Researcher: The target is the regulatory protein RecX from Arcanobacterium: MVDYAEEADFVRGKRRKKRLSPHEINERRQARNAARTEDEWYALARDVVYRQLAMSDRSEKQLRDALARRDVPEAISEATIKKFRDSGLIDDSKYALAFVRLRAVEKSTSRRKLREELRNRGISGQLAEQALAQVTDTDEYNSAVELVRKKMRASARLEPDVARRRIYGALARRGFSSETIRKAMECAHTDAESDYL

The starting nanobody, numbered sequentially along its chain, is: QVQLQESGGGLVQAGGSLRLSCAASGRNPGVYILGWFRQAPGKEREFVAAVEGIDGTTYNADSVKGRFTISRDNAKNTVSLQMNSLKPEDTAVYYCAAGLPPSRRAEDYDYWGQGTQVTVSS

The two are predicted to dock like this:
Amino acid sequence: MVDYAEEADFVRGKRRKKRLSPHEINERRQARNAARTEDEWYALARDVVYRQLAMSDRSEKQLRDALARRDVPEAISEATIKKFRDSGLIDDSKYALAFVRLRAVEKSTSRRKLREELRNRGISGQLAEQALAQVTDTDEYNSAVELVRKKMRASARLEPDVARRRIYGALARRGFSSETIRKAMECAHTDAESDYL
Amino acid sequence: QVQLQESGGGLVQAGGSLRLSCAASGRNPGVYILGWFRQAPGKEREFVAAVEGIDGTTYNADSVKGRFTISRDNAKNTVSLQMNSLKPEDTAVYYCAAGLPPSRRAEDYDYWGQGTQVTVSS
């Protein structure tokens, strides 16, 4: 049995009437941790990783963070992660490829933004660039044009200069370069004029 | 969120062999411990064997040790049970099961197949 969460009352099937203060929650956590044997820590670590992976794809960093949130000692976390990595259940290369592929379906995010998101998940360098290679310059440009068209429709009632600045801001926040935004806005504007007929 | 489908059951003479297979599908089947339980008429569901996804560690019930071998293929998301030296008392419906913690107890498994009949004639 793995000891979960700050509210152990779920194990007994009864809820408590009064919320604990942050200090009281921390004291309870420290007491539970102090009582745990090494074998119990390994069991908890394994259960945390299993449950995380059963729920969704996870990067190694996300799993290390989940273990840290449960106060698992670093040595035990490292041994546990190594075991899952050696078995292939943790694979940041496969994670990064799947992550970028799913975002490419959305077609609303630049490679620059995807690179940042991968880095936040502990994936950078060659591993990140191999995954990002799934998105070509043409793919990125087309995504920018499509996003501009969508934003143009949503901004149709605004004063033209206001609409243009909002559209630019929306694409900039998604990591598109100034040149890509300018070209995408020019393309979408030309297409809209062509649809007059 | 895991679905299990057994195959390979049938009728076999005592002393014979049979190989059961279970295909696991759904979200990340490789993280689950996969196992076999069996239920004879009028009896409770009994643990037979299980195998972990992480390192292939196997567990066997004493009644089948040395005769049954469990194996898994994480690339195909399958678990198999090779049953040798079959006895009439091995006659049962065999169920594939998936759970998160290692366990010999049926209540610790969250997902179950529909079962496959194994009949061992004397």

Modeller: All structures and binding outcomes here are computational predictions, not measurements.

Researcher: How would you describe the impact of the nanobody substitution R27->S on binding?

Modeller: Negative, by the prediction. R27 in CDR1 lies against the target's A54, M55 and S56 and hydrogen-bonds to the M55 backbone. With serine, no reliable pose emerges, probably because it lacks arginine's reach. The starting design remains the current lead.

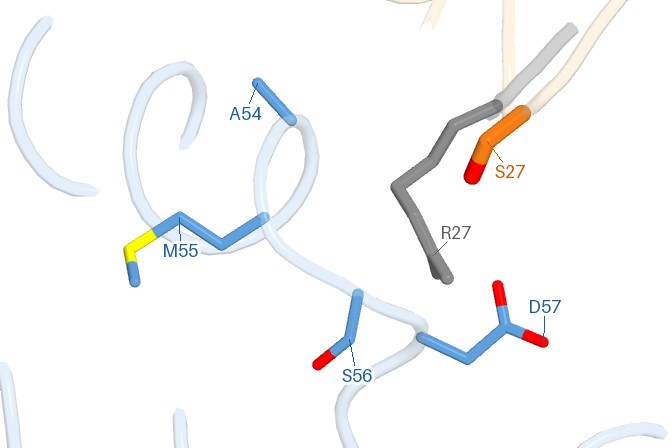
R27->S beside target residues A54 to D57, with the old side chain gray, the new one orange and the target's residues blue. Dashes in these pictures mark polar contacts in a single prediction; only those that persist from model to model count as bonds in the text.

Researcher: Does I54->K leave the binder's affinity intact?

Modeller: No, predicted affinity drops. I54 in CDR2 rests on the target's Y50, K83 and F84, and the lysine variant cannot be placed confidently. A positive charge may fit poorly between aromatic rings and another lysine.

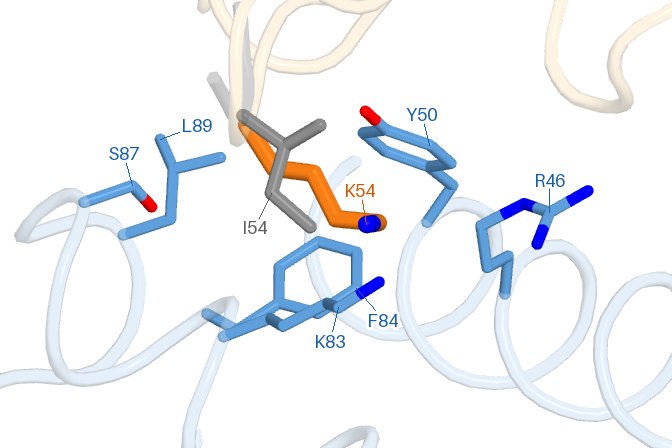
I54->K with the target's Y50, K83 and F84.

Researcher: Does N28->S/I54->F do anything to binding at all?

Modeller: Yes, it is predicted to weaken it, and the pose becomes uncertain. N28 in CDR1 hydrogen-bonds to the backbone of target L53. Serine may fall short of that bond, or phenylalanine may crowd the space I54 fills.

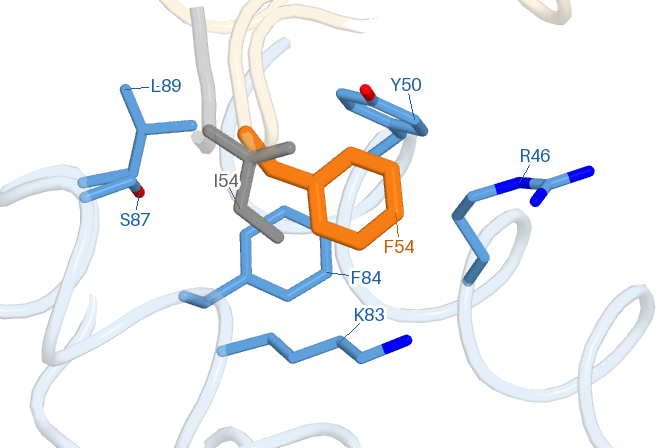
I54->F near target residues Y50, K83 and F84.

Researcher: What is the impact of I54->H/D55->W?

Modeller: Strongly negative in the model, with no dependable pose. Both I54's nonpolar packing and the salt bridge from CDR2's D55 to target K83 give way to rings. Adjacent rings may be too bulky, though I cannot separate their effects.

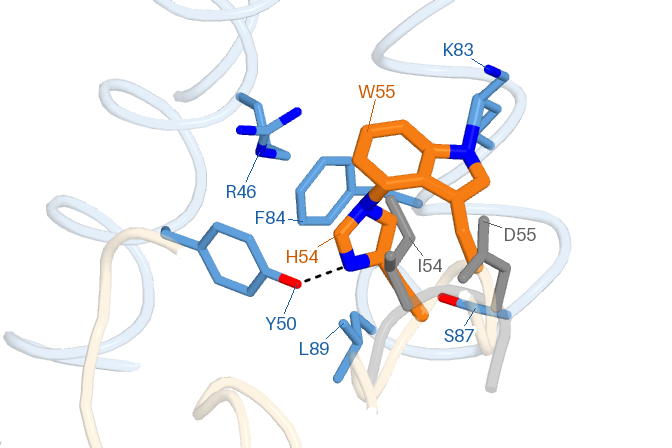
I54->H/D55->W with the target's R46, Y50, K83 and F84.

Researcher: Is affinity preserved with V31->F?

Modeller: No, computed affinity falls. V31 in CDR1 nestles against Y50, L53 and A54 on a target helix. Phenylalanine leaves the binding mode unresolved, which suggests there is little room for a ring.

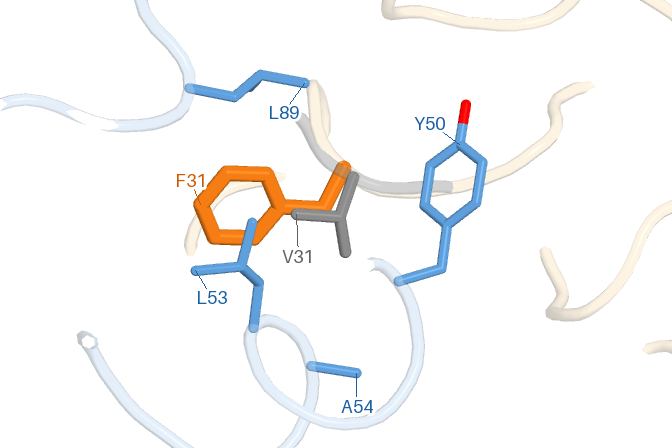
V31->F beside the target's Y50, L53 and A54.

Researcher: Does N28->V/D55->E affect binding?

Modeller: Yes, it weakens predicted binding, and no convincing pose remains. Valine's side chain cannot replace N28's hydrogen bond to target L53, while glutamate lengthens the acid paired with target K83. Either could matter.

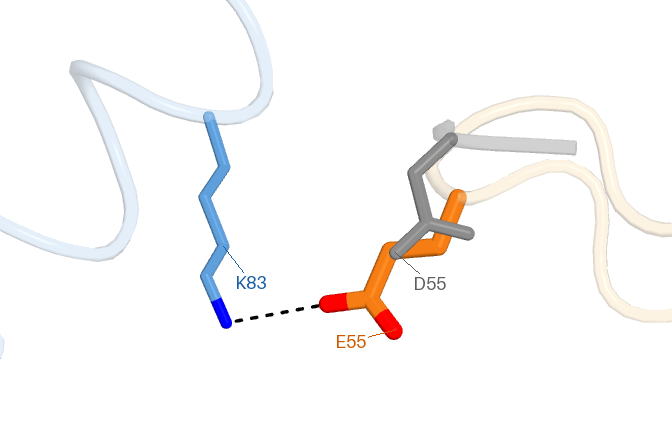
D55->E and target K83.

Researcher: How would you describe the effect of Y32->V/L100->I?

Modeller: Negative, as modelled. Y32 in CDR1 only grazes target A54, while L100 in CDR3 packs against target R51 and A54. The variant has no trustworthy placement. Isoleucine's branch near the backbone might spoil that fit, or Y32 might support its own loop.

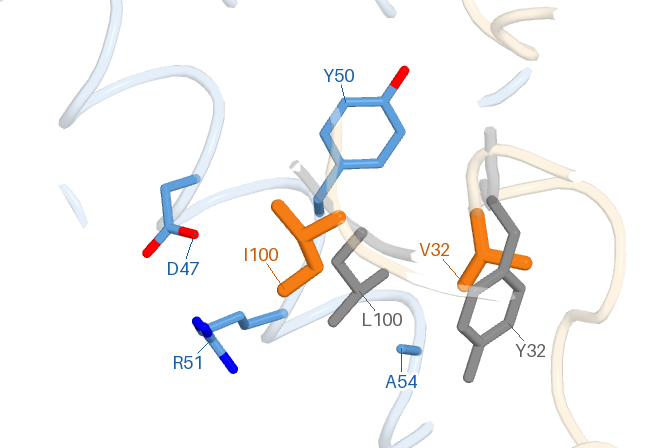
Y32->V/L100->I with the target's Y50, R51 and A54.

Researcher: Does D55->E alone leave affinity intact?

Modeller: No, expected affinity drops, and the pose is again uncertain. Keeping the charge is not enough; perhaps the extra carbon misplaces the acid that pairs with target K83.

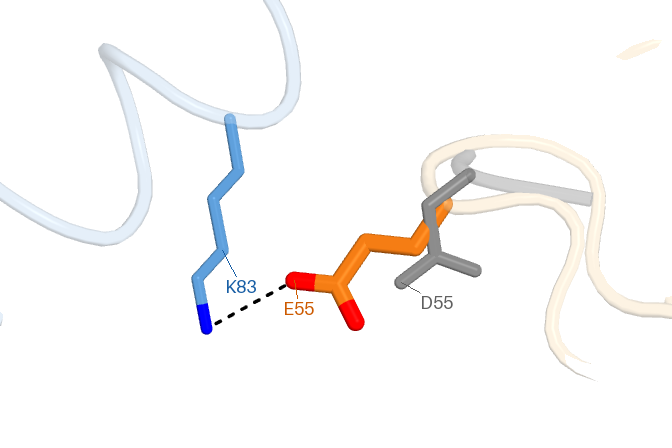
D55->E next to the target's K83.

Researcher: Does I54->V do anything to binding?

Modeller: Yes, it strengthens predicted binding. Valine keeps isoleucine's contacts with target Y50, K83 and F84, adds L89, and hydrogen-bonds to Y50 through its backbone. The binder's I33 and L100 also gain packing against that tyrosine. A smaller nonpolar side chain seems to let the loop settle closer. This becomes the current lead.

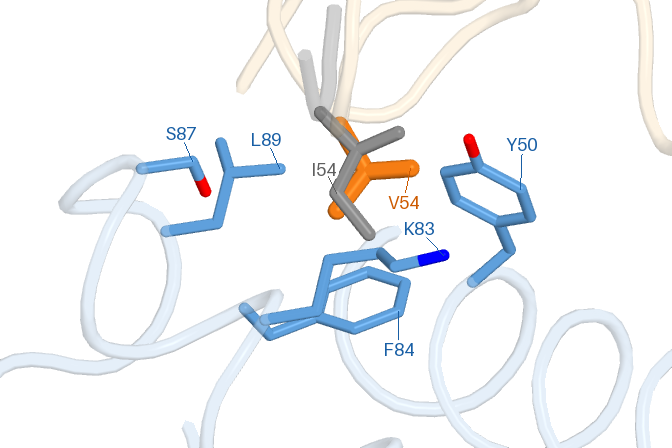
I54->V among the target's Y50, K83, F84 and L89.

Researcher: What impact does V31->M/L100->Q have?

Modeller: A large negative one, by the prediction, with no credible pose. In the current lead, V31 touches target L53 and A54, and L100 covers target Y50, R51 and A54. Methionine may be too long for the first spot, or glutamine too polar for the second.

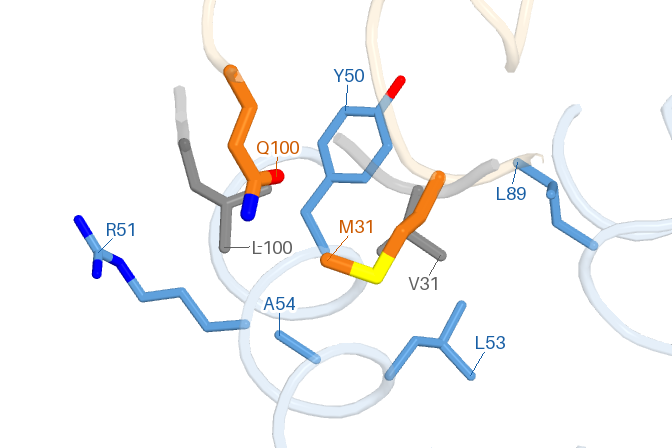
V31->M/L100->Q with target residues Y50, R51, L53 and A54.

Researcher: Does affinity stay the same with G30->M/D110->Q?

Modeller: No, predicted affinity increases, and both substitutions join the current lead. Position 30 in CDR1 only brushes target L89 before and after, and position 110 in CDR3 has no lasting contact either way. The binder even loses I33's packing and E52's hydrogen bond with target Y50, plus V54's contact with target L89. The contacts do not explain this gain.

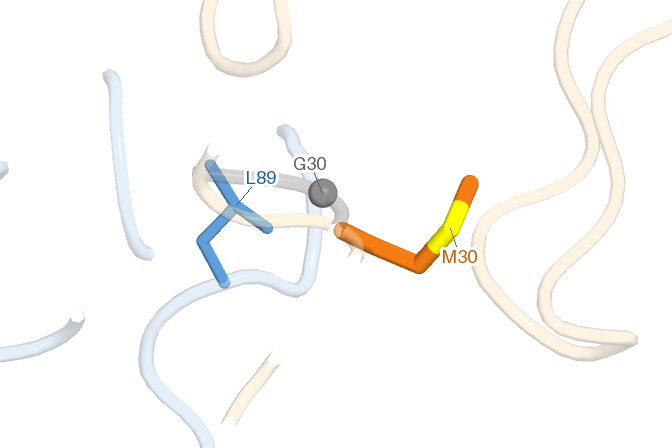
G30->M near target L89.

Researcher: Does R27->L change binding at all?

Modeller: Yes, it weakens it sharply in the model. R27 lies along target M55 and S56, bonding to the M55 backbone, whereas leucine yields no reliable pose. As serine also does worse, the site appears to favor a long hydrogen-bond donor.

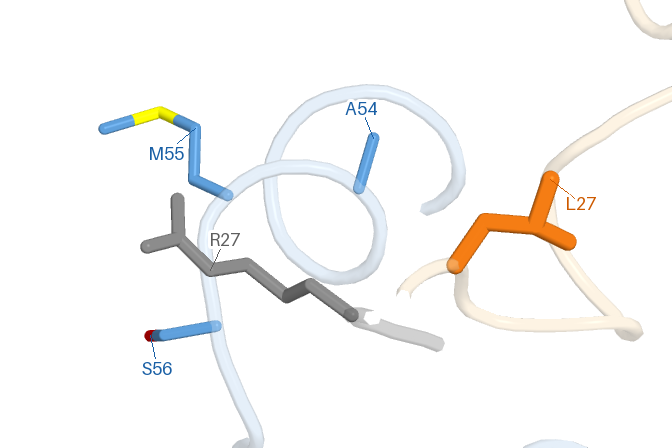
R27->L laid onto the earlier design's pose, beside the target's A54, M55 and S56.

Researcher: How would you describe the impact of N28->S/V31->I?

Modeller: Negative, as computed. N28 bonds to the backbone of target L53 and S56, but serine merely skims target D57. Isoleucine keeps V31's contacts with target L53 and A54 but loses Y50. The binder's Y32 also leaves target A54. R27 gains bonds to the target backbone at L53 and A54, apparently without making up the loss.

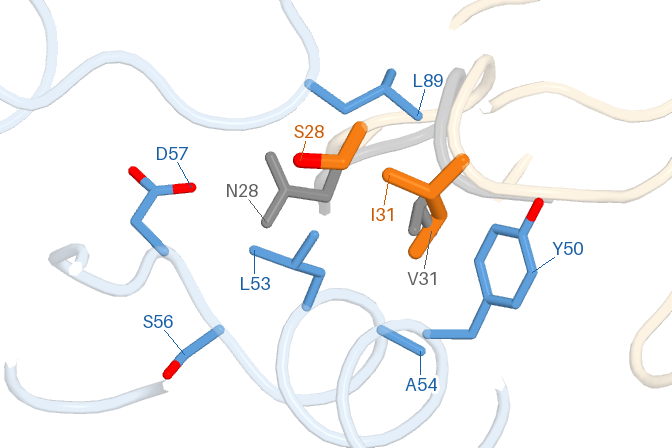
N28->S/V31->I with the target's Y50, L53, A54, S56 and D57.

Researcher: Does N28->W/V31->Y leave affinity intact?

Modeller: No, predicted affinity drops steeply, and the pose is unresolved. Large rings replace both the amide bonded to the target backbone and the valine against target Y50, L53 and A54. Crowding is plausible at either position.

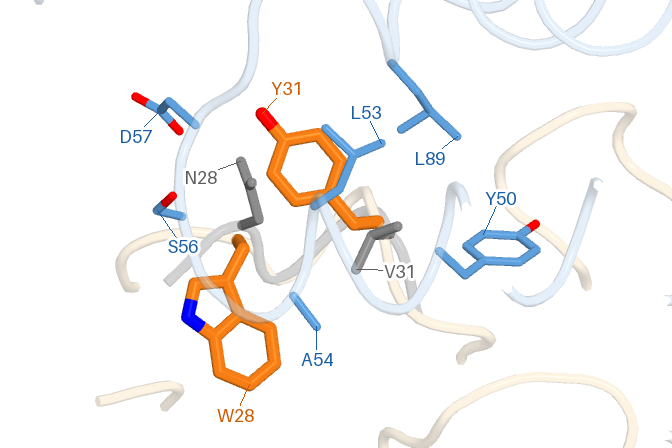
N28->W/V31->Y beside target residues Y50, L53, A54 and S56.

Researcher: Does D55->Y/L100->M do anything to binding?

Modeller: Yes, it is predicted to strengthen it, and both enter the current lead. By now D55 hardly reaches target K83, whereas tyrosine packs against R46, K83 and F84. Methionine extends L100's contact with target Y50 to R51 and A54. The binder's R27 gains bonds to the backbone of target L53 and A54, and M30 settles on target L89, though Y32 loses target A54. The ring and the flexible chain probably cover the surface better, but neither earns the credit alone.

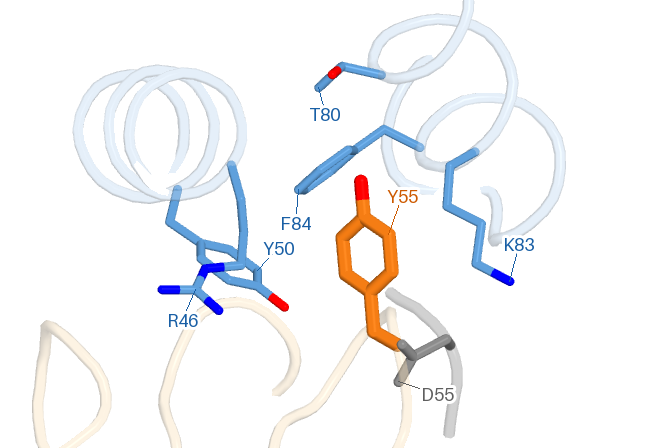
D55->Y with the target's R46, K83 and F84.

Researcher: What is the effect of R27->D/V31->T?

Modeller: Negative in the prediction, and the pose shifts. R27 bonds to the backbone of target L53, A54 and S56 and forms a salt bridge with D57; aspartate pairs with target K94 instead. Threonine keeps only target L89, giving up Y50, L53 and A54. The binder's I33, P101 and P102 gain target Y50, while M30 loses target L89. Charge reversal and added polarity could each dislodge CDR1.

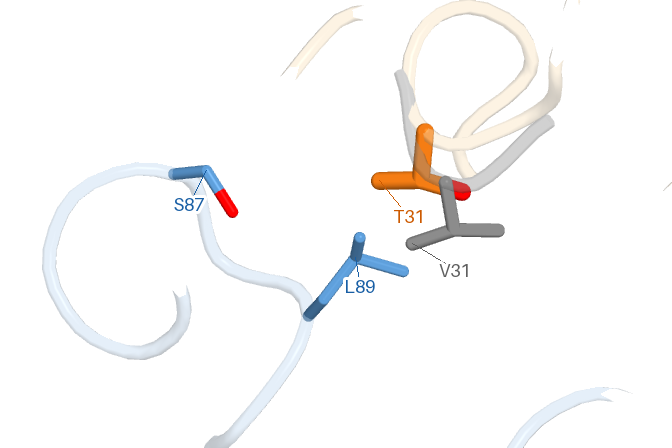
V31->T near target S87 and L89, with the old binder laid onto the new pose.

Researcher: Is affinity intact after N28->F?

Modeller: No, computed affinity falls sharply. N28's hydrogen bond to the backbone of target L53 disappears, and phenylalanine finds no stable contact. This single substitution suggests that the amide matters.

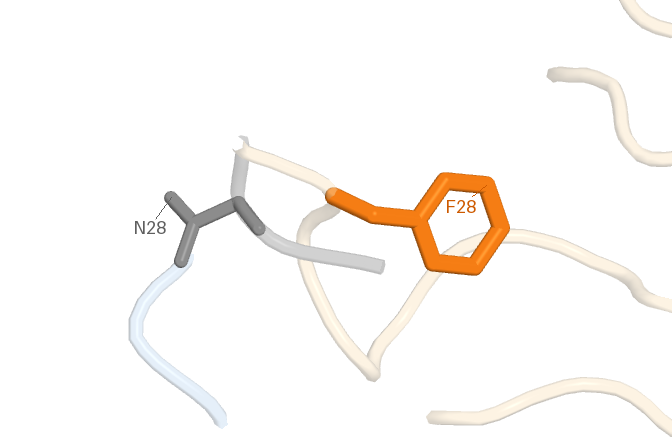
N28->F with the old binder laid onto the new pose and no target residue close enough to draw.

Researcher: Does G53->R/P102->Q affect binding?

Modeller: Yes, it greatly weakens predicted binding. G53 in CDR2 scarcely meets target Y50; arginine bonds to Y50 through its own backbone, bonds to the S87 backbone and packs against L89. In CDR3, P102 rests on target R46, while glutamine only grazes R46 and D47. Meanwhile, the binder's R27 loses its L53 bond, S56 packing and D57 salt bridge on the target. The new contacts may come at the expense of that anchor.

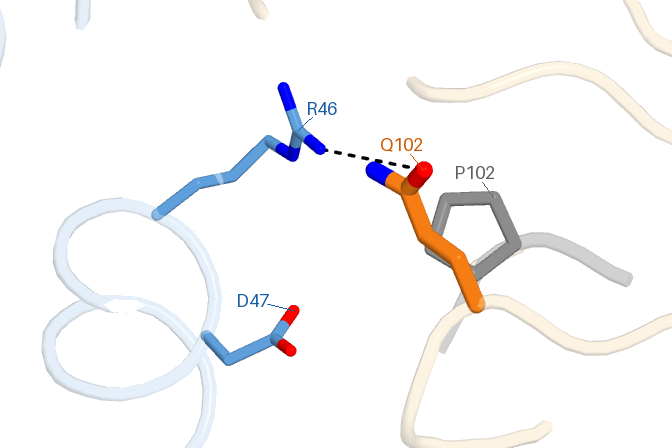
P102->Q beside the target's R46 and D47.

Researcher: Which design is best overall, and what does this target want?

Modeller: The current lead, carrying G30->M/I54->V/D55->Y/L100->M/D110->Q, is predicted to bind far better than the start, with moderate confidence in its interface: QVQLQESGGGLVQAGGSLRLSCAASGRNPMVYILGWFRQAPGKEREFVAAVEGVYGTTYNADSVKGRFTISRDNAKNTVSLQMNSLKPEDTAVYYCAAGMPPSRRAEDYQYWGQGTQVTVSS

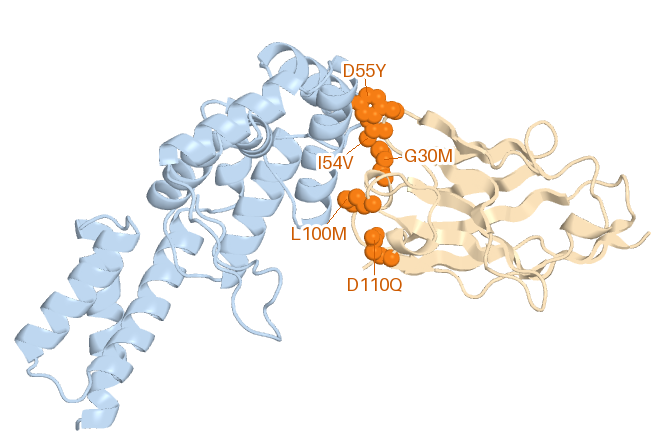
The whole final complex, with the target pale blue, the binder pale orange and side chains that differ from the start as orange spheres.

Modeller: The predictions favor a polar anchor beside a closely fitted, largely nonpolar patch. The anchor is the binder's R27 and N28, donating hydrogen bonds to the target backbone around L53 to S56, with the arginine also pairing with target D57.

For the patch, they favor small valines at binder positions 31 and 54, flanking target Y50, to which the binder's E52 hydrogen-bonds. Around these, the binder's Y55 covers target R46, K83 and F84, M100 covers Y50, R51 and A54, M30 meets S87 and L89, and P102 meets R46. The support for Y55, M100 and M30 comes only from paired substitutions.

They argue against replacing R27 or N28, enlarging V31, putting a charge or ring at binder position 54, or adding contacts that cost the CDR1 anchor.